# Design review: a minibinder for an Ilumatobacter anti-sigma factor antagonist

The binder covered a patch formed by two helices and their neighbouring loops on an anti-sigma factor antagonist from Ilumatobacter. Leucines, valines and phenylalanines made up its hydrophobic surface, interspersed with serines and charged side chains.

Target sequence: MDHQSDPSVDDLSVEADGNRLLVRGEIDAHTAPRLGQALEAIDGDVVLDLSETDFVDSSGLRVLVQHHQAFAARNSSMVIADPSSPVERVFELSSLDDFFDIRHS

Starting binder, 94 residues: SKRFKKSKEGLSEKEQEDLIKQYLSLFDVFALLYDEDNVKEQAKEFSKKMAKVMKEEGLDFDLVISYAEKRKENADPKVKIAFDKFIKEVKKLQ

Modelled complex:
């Protein structure tokens, strides 16, 4: 029968330091709403640090695209900082590598 | 949990189904990026890339086409455009 989803709600943490959000873990259908809520709380520009993000699926990508557009619509920016190698691969596969403002330090 | 993994061994039918569905879900993300004016041109390149990746994964292209056709039935017009081009690319690589 069907099986195993990965069940942990604790797979995602979002740590805010001013307008910088450090995201750890996995962004998927289960956790993406919490990331969206954190992004909605930011006034002005945001730096979304994905250096400790291990995984993003299509649900996570939708949240990222929607919020990128929401920031742009209010004349602000969502900068993605230091995406991990797995996350960069998903951006490339989904044609998001030129869509997001990605910075490497 | 499921990841975008490259398989080096034969996959069970269920494992292939799951991986195919995962890749096809990216077409919904693609549709968010482009308006109707730009979608046809961009769908061509996205579809080539996806077909190539799925070939490299060793997926059964008859299954891939079957799932893409099924998913296309209920898709938004922009996603249908991308699936039409994708199915053409998959058939070229068979």
């Amino acid at each position: 029968m069907d099986h195993q989803s990965d069940p942990s709600v604790d797979d995602l943490s979002v740590e805010a330091d001013g307008n910088r959000l450090l995201v750890r873990g996995e962004i998927d259908a289960h956790t993406a709403p919490r990331l969206g809520q954190a992004l909605e709380a930011i006034d002005g520009d945001v730096v979304l640090d994905l250096s400790e993000t291990d995984f993003v699926d299509s649900s996570g990508l939708r949240v990222l695209v929607q919020h990128h557009q929401a920031f742009a619509a209010r004349n602000s920016s969502m900068v993605i900082a230091d995406p991990s190698s797995p996350v960069e691969r998903v951006f490339e596969l989904s044609s998001l590598d030129d869509f997001f403002d990605i910075r490497h330090s | 949990s499921k990841r975008f993994k490259k398989s080096k061994e034969g996959l069970s039918e269920k494992e292939q189904e799951d991986l195919i569905k995962q890749y096809l879900s990216l077409f919904d993300v693609f549709a968010l990026l482009y308006d109707e004016d730009n979608v046809k041109e961009q769908a061509k390149e996205f579809s080539k890339k996806m077909a190539k990746v799925m070939k490299e994964e060793g997926l059964d292209f008859d299954l891939v086409i079957s799932y893409a056709e099924k998913r296309k039935e209920n898709a938004d017009p922009k996603v249908k455009i991308a699936f039409d081009k994708f199915i053409k690319e998959v058939k070229k690589l068979q």

All structures and binding outcomes here were computed, and none was checked by experiment.

At the start, the binder's first helix laid L26, V29, L32 and L33 across the patch, while its second brought F46, K49 and V53 against target residues E92 to S95. A script chose the swaps and made each variant from the template, the best design up to that point.

## 1. Q22K + Y34D

Binder Q22, in helix 1, grazed target F55, and loop residue Y34 grazed target S95. With these swaps, the binder was predicted to end up binding far worse.

K22 formed a salt bridge with target E26 and rested on target F55, while D34 made no lasting contact. The binder shifted, and its V29 left target L61, suggesting that the new charge pair did not repay the disruption.

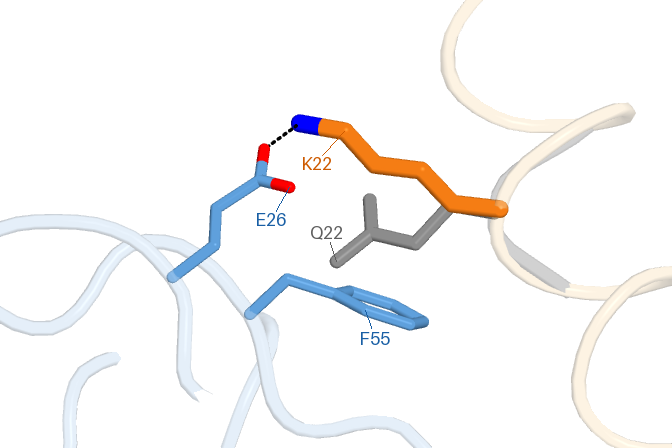
Q22K near target E26 and F55, with the old binder overlaid on the new pose, the old side chain gray, the new one orange and target residues blue. The close-ups each come from a single predicted structure, whose polar contacts are dashed; the text goes by what most predictions agree on, which may be fewer bonds.

## 2. Y23E + D28V + L33A + V53A

In helix 1, Y23 skimmed target R89 and L93, D28 paired with target R62, and L33 sat against target V65, S95, L96 and F99. V53, in helix 2, met target L93. The modelled hold on the target became far looser.

No reliable placement emerged. Trimming hydrophobic side chains to alanine while removing a salt bridge probably took away too much support.

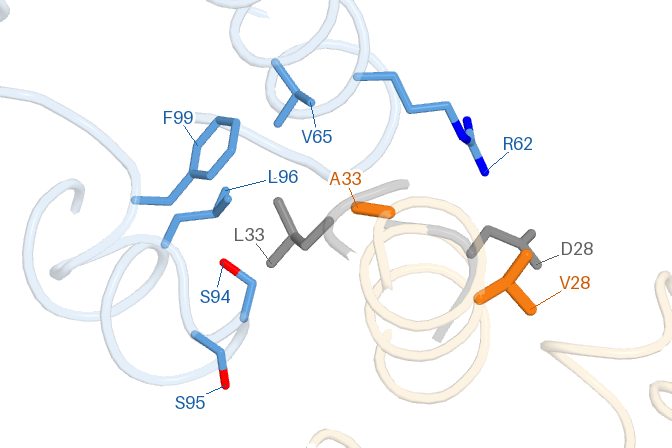
L33A and D28V overlaid on the earlier pose, near target R62, V65, L96 and F99.

## 3. K2R + L26M

Binder loop residue K2 brushed target F55, and L26 in helix 1 leaned on target L93. Per the model, binding moved downward relative to the template.

R2 had no stable partner, while M26 reached target D57, L61 and V90. Flexible methionine may have traded away useful packing on target L93, though its effect was not isolated.

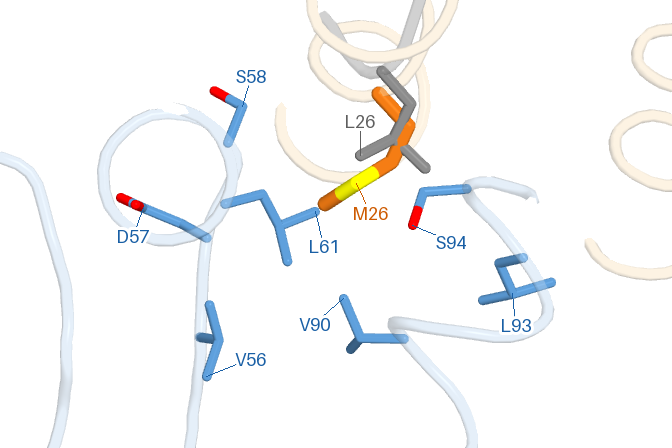
L26M among target D57, L61, V90 and L93.

## 4. R3E + Q22M

Binder loop residue R3 lay against target F55, which binder Q22 only grazed. Predicted affinity after the swaps was reduced.

Neither replacement kept a steady contact. Arginine can lie flat on an aromatic ring, whereas glutamate suits a ring face poorly, which may explain part of the loss.

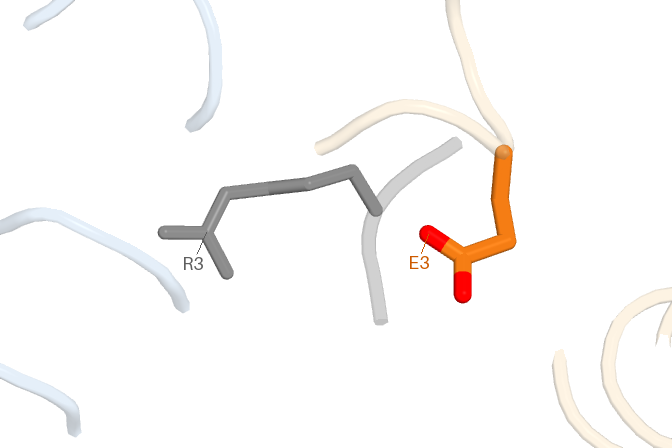
R3E with the old binder overlaid on the new pose and no target residue near enough to draw.

## 5. R3D + S25H + V29A + F46Y

Binder R3 touched target F55, S25 hydrogen-bonded to target S58, V29 nestled among target S58, L61 and L96, and F46 met target S94. Against the template, predicted binding was far weaker.

D3 disengaged, H25 only skimmed target S58, and A29 retained just target L61. Y46 hydrogen-bonded to the backbone of target L93, but binder K49 lost its bond to target S95. The combined losses probably outweighed that gain.

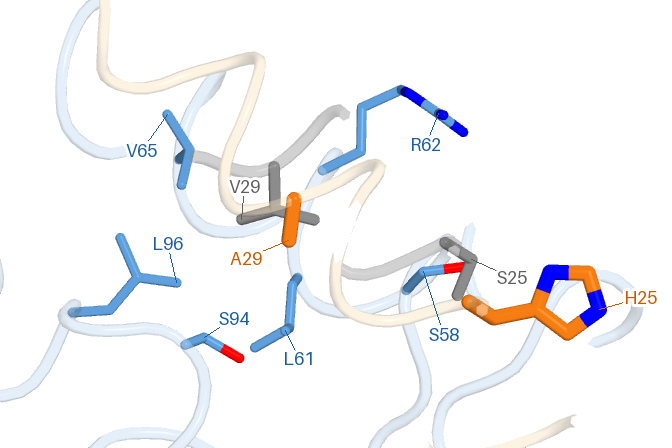
V29A and S25H beside target S58, L61 and L96.

## 6. F4L + Q22M + L33V + K49L

Binder loop residue F4 rested on target V90, Q22 grazed target F55, and L33 covered the patch around target L96. K49 lay on target L93 and hydrogen-bonded to the target's S95 and E92 backbone. Predicted binding suffered greatly.

The binder could not be placed with confidence. Leucine cannot make lysine's side-chain hydrogen bonds, one plausible cause among several.

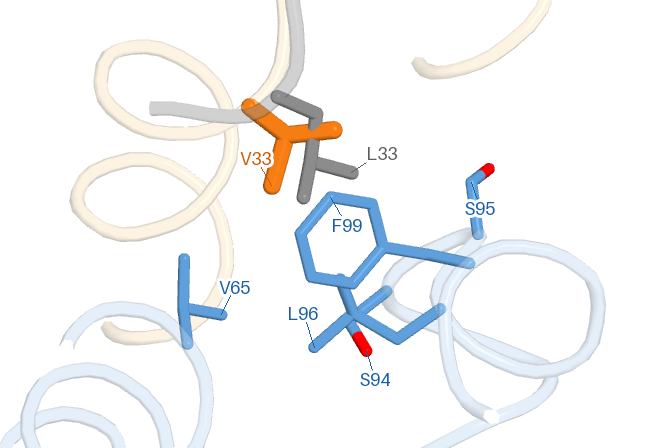
L33V beside target V65, L96 and F99.

## 7. Y23W + F46W

Binder Y23 lightly touched target R89 and L93, and F46 sat on target S94. With both turned to tryptophan, the binder was expected to bind far worse.

W23 packed against target L93, and W46 against target S94 and S95. However, binder V29 lost target L96, and binder K49 lost its bond to target S95. The larger rings may have unsettled neighbouring contacts.

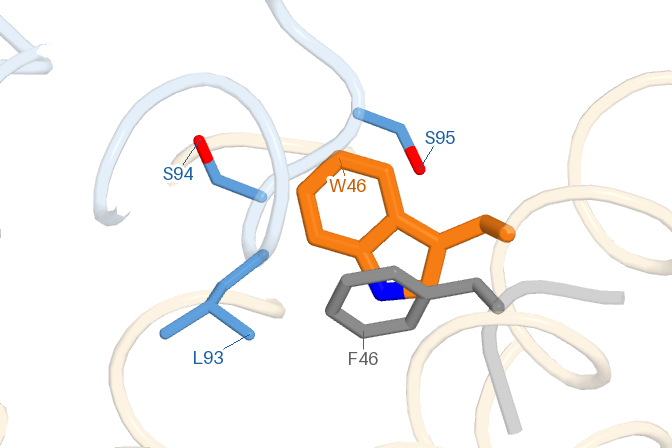
F46W next to target L93, S94 and S95.

## 8. F4L + K49W

Binder F4 contacted target V90, while K49 tied helix 2 to target E92, L93 and S95. The computed effect was a much looser hold.

No trustworthy arrangement was found. Tryptophan probably could not replace a slender amine-tipped chain among those hydrogen-bond acceptors, although F4L may also have contributed.

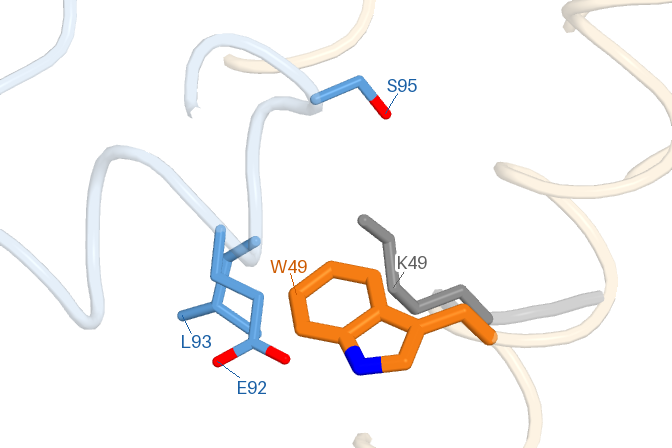
K49W overlaid on the earlier pose, near target E92, L93 and S95.

## 9. F4V + K49Q

These swaps again replaced binder F4, on target V90, and binder K49, bonded to target E92 and S95. Modelled binding moved downward from the template.

Neither V4 nor Q49 engaged the target steadily, and binder V29 lost target L96. Glutamine is polar but shorter and uncharged, so polarity alone seemed insufficient at position 49.

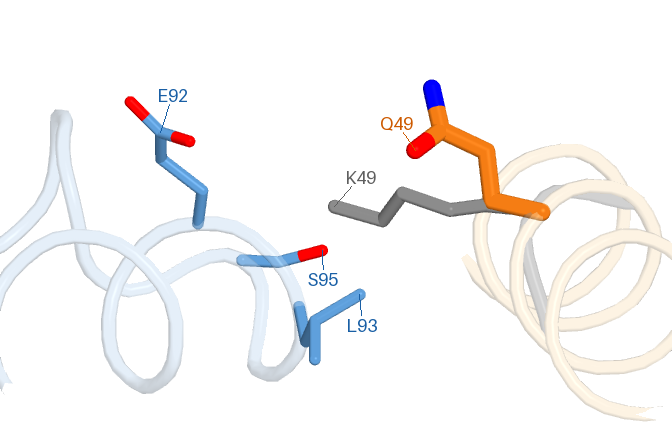
K49Q with target E92, L93 and S95.

## 10. K14F + Y34D

Binder K14, in helix 1, had no lasting target contact, and Y34 brushed target S95. Computed affinity was sharply reduced.

The binder's placement was uncertain, and such sparse original contacts did not explain why. Y34D also appeared in variant 1, making it suspect, but it was never tested alone.

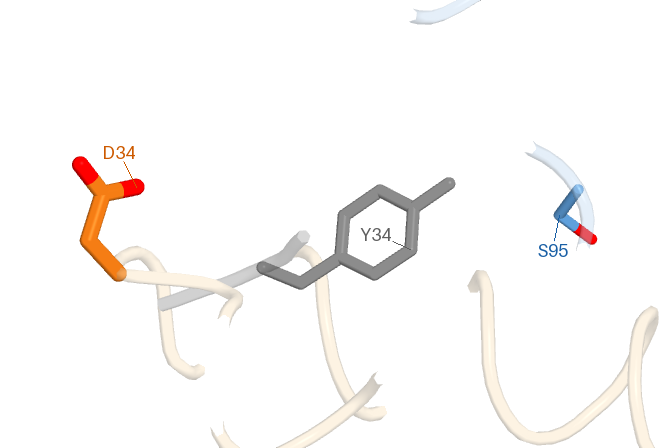
Y34D overlaid on the earlier pose, near target S95.

## 11. S25G + M50I

Binder S25 hydrogen-bonded to target S58, and M50 in helix 2 just reached target L93. Compared with the template, still the starting design, predicted binding was stronger, and both swaps were carried forward.

I50 packed against target L93. G25 only grazed target S58, and binder V29 left it, but binder Q22 now hydrogen-bonded to that serine's backbone and side chain and rested on target D57. Glycine may have made room for this arrangement, while branched isoleucine may have buried the leucine better.

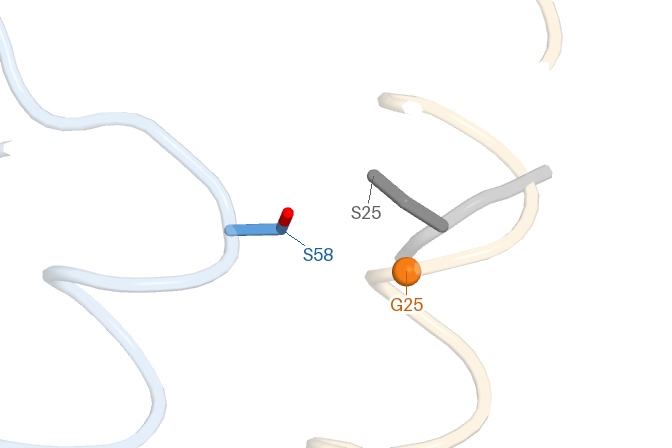
S25G beside target S58.

## 12. L26F + L33F

In the new template, L26 touched target S58 and L93, and L33 touched target V65, L96 and F99. On these swaps, predicted binding suffered.

F26 spread over target L61, V90, L93 and S94, while F33 found no new partners. Binder D28 regained its salt bridge with target R62, but binder V29 left that arginine and Q22 lost its bonds to target S58. Together, the rings may have pushed helix 1 out of position.

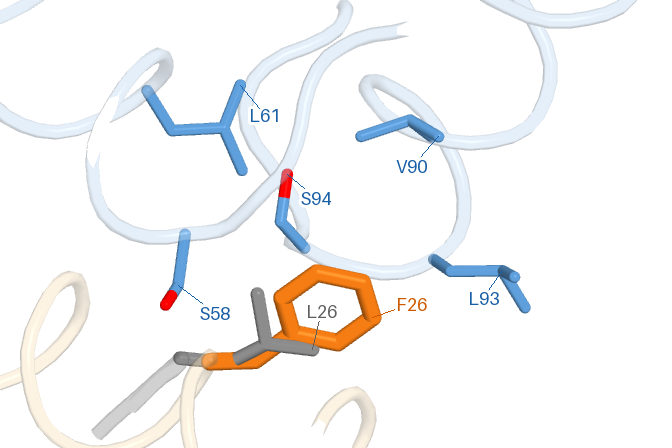
L26F among target S58, L61, V90, L93 and S94.

## 13. F30Q + L33V

Binder F30, in helix 1, had no steady partner on the target, while L33 lay on target V65, L96 and F99. The binder ended up binding better in the prediction, and this variant became the template.

Q30 hydrogen-bonded to the backbone of target S94. V33 kept leucine's partners, although binder V29 lost target L96. The likely benefit was a polar group placed where the target's backbone could use it.

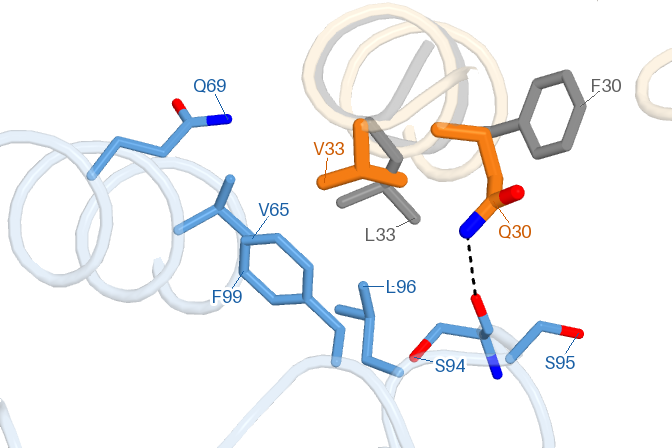
L33V and F30Q near target V65, S94, L96 and F99.

## 14. G25Y + Q30K + F46N + K49F

Binder G25 skimmed target S58, Q30 bonded to target S94, F46 covered target S94 and S95, and K49 bonded to target E92, L93 and S95. The modelled hold loosened.

Y25 pressed on target S58, and binder Q22 lost its bonds there. K30 bonded to the backbone of target S95 and paired with target D98, N46 bonded to target S95, and F49 offered only packing. Binder R71 also approached the like-charged target R62. Lost hydrogen bonds and repulsion plausibly outweighed the additions.

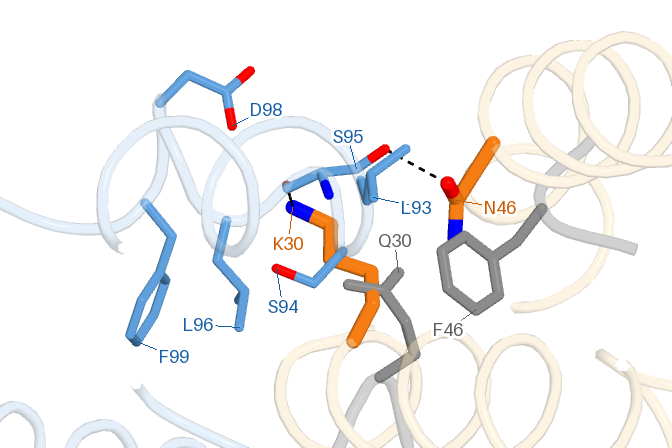
Q30K and F46N near target S94, S95, L96 and D98.

## 15. L26N + D28Y

Binder L26 rested on target S58 and L93, whereas D28 by now had no stable contact. Per the model, binding fell far below the template.

No dependable pose resulted. Polar asparagine facing a largely hydrophobic surface seemed the likelier cause, though the tyrosine could not be excluded.

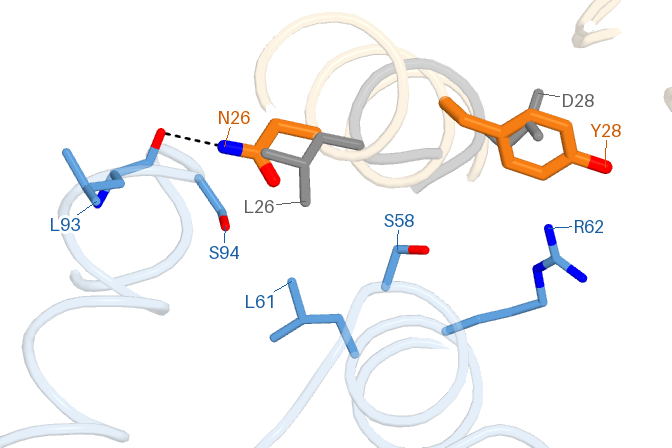
L26N and D28Y near target S58, L61, R62 and L93.

## 16. Q22L + L32I + F46L + K49Y

Binder Q22 engaged target D57 and S58. L32 lay on target R62 and V65, its backbone bonded to target Q69, while binder F46 and K49 held the target's E92 to S95 stretch. Expected affinity was greatly reduced.

The complex could not be modelled confidently. Changing hydrogen-bonding residues on both helices probably weakened separate anchors at once.

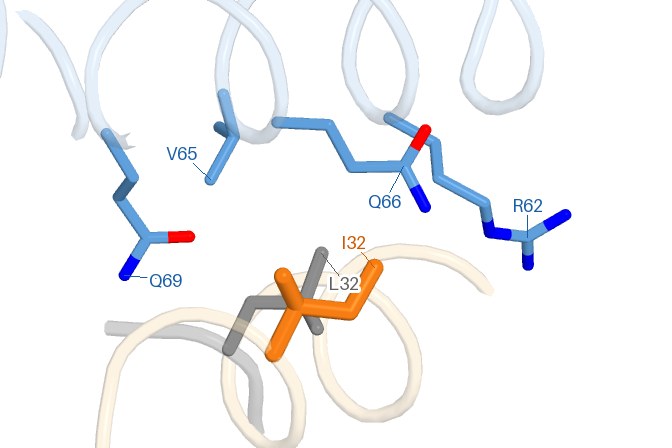
L32I beside target R62, V65, Q66 and Q69.

## 17. S7K + L26F + Q30K + A75S

Binder loop residues S7 and A75 lacked steady target contacts. L26 touched target S58 and L93, and Q30 bonded to the backbone of target S94. Against the template, predicted binding was stronger, and all four swaps were kept.

F26 spanned target S58, L61, V90, L93 and S94. K30 bonded to the backbones of target S94 and S95 and lay along target L96, while binder K7 and S75 stayed unengaged. The helix swaps therefore probably mattered most. Each had appeared in a weaker variant, but here binder Q22 stayed bonded to target S58.

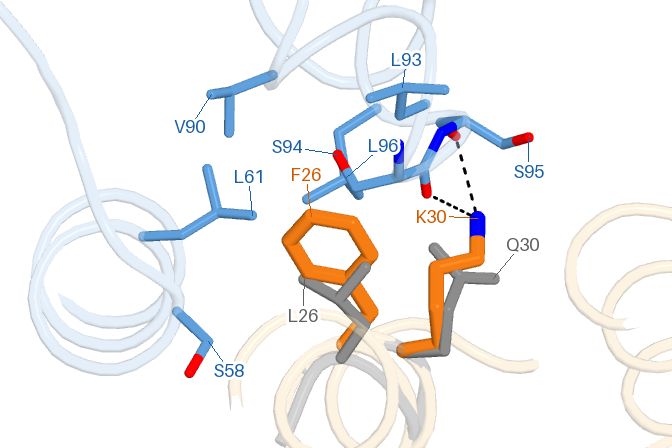
L26F and Q30K among target L61, V90, L93, S94, S95 and L96.

## 18. Y23W + V29M + L32T + V53W

Binder Y23 grazed target L93 and V53 packed against it. Binder V29 and L32 shared target R62 and V65, with V29 also reaching target L61. Modelled binding suffered badly.

W23 and T32 made no lasting contact, M29 lost target L61, and W53 merely kept target L93. Binder Q22 also let go of target D57 and S58. A poorer hydrophobic fit along helix 1 was the likely problem.

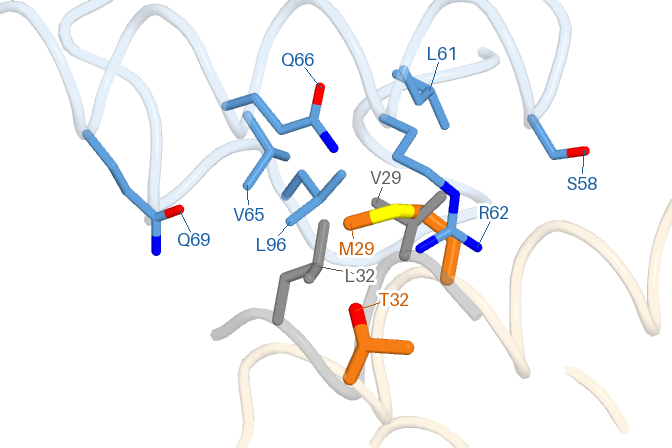
V29M and L32T near target L61, R62, V65 and Q69.

## The best design and what the target wants

Variant 17 was the best overall, with far better predicted binding than the start. It carried S7K + S25G + L26F + F30K + L33V + M50I + A75S, and its confidently modelled interface also included a salt bridge from binder E57 to target R89.

Final sequence: SKRFKKKKEGLSEKEQEDLIKQYLGFFDVKALVYDEDNVKEQAKEFSKKIAKVMKEEGLDFDLVISYAEKRKENSDPKVKIAFDKFIKEVKKLQ

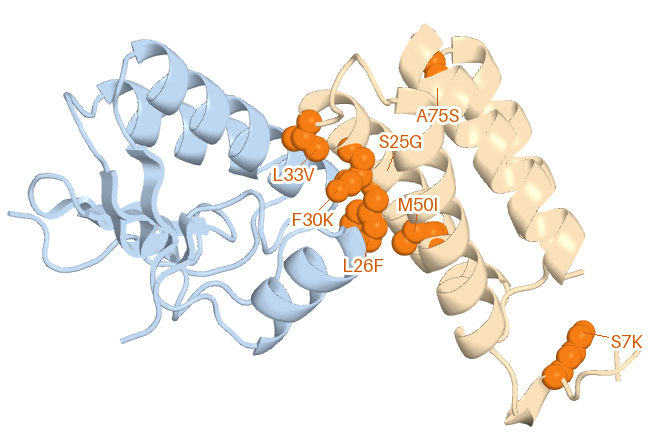
The whole final complex, with the target pale blue, the binder pale orange and side chains that differ from the start as orange spheres.

The predictions favored a hydrophobic face on binder helix 1: phenylalanine at 26 across target L61, V90 and L93, compact valine at 29 and leucine at 32 against target R62 and V65, and valine at 33 on target L96 and F99. On helix 2, they favored F46 over target S94 and S95, with medium-sized aliphatic residues at 50 and 53 near target L93.

Around that core, they favored hydrogen-bond donors able to reach the target's backbone: binder Q22 to target S58, binder K30 to target S94 and S95, and binder K49 to target E92. Glycine at binder position 25 appeared to leave room for Q22.

Every variant that replaced binder Q22, V29, L32 or K49 was predicted to bind worse, as were those with added interface tryptophans, asparagine at 26 or aspartate at 34. Swaps always came in groups, so these preferences remained inferences. Overall, the predictions favored extra packing only when the existing hydrogen-bond anchors stayed engaged.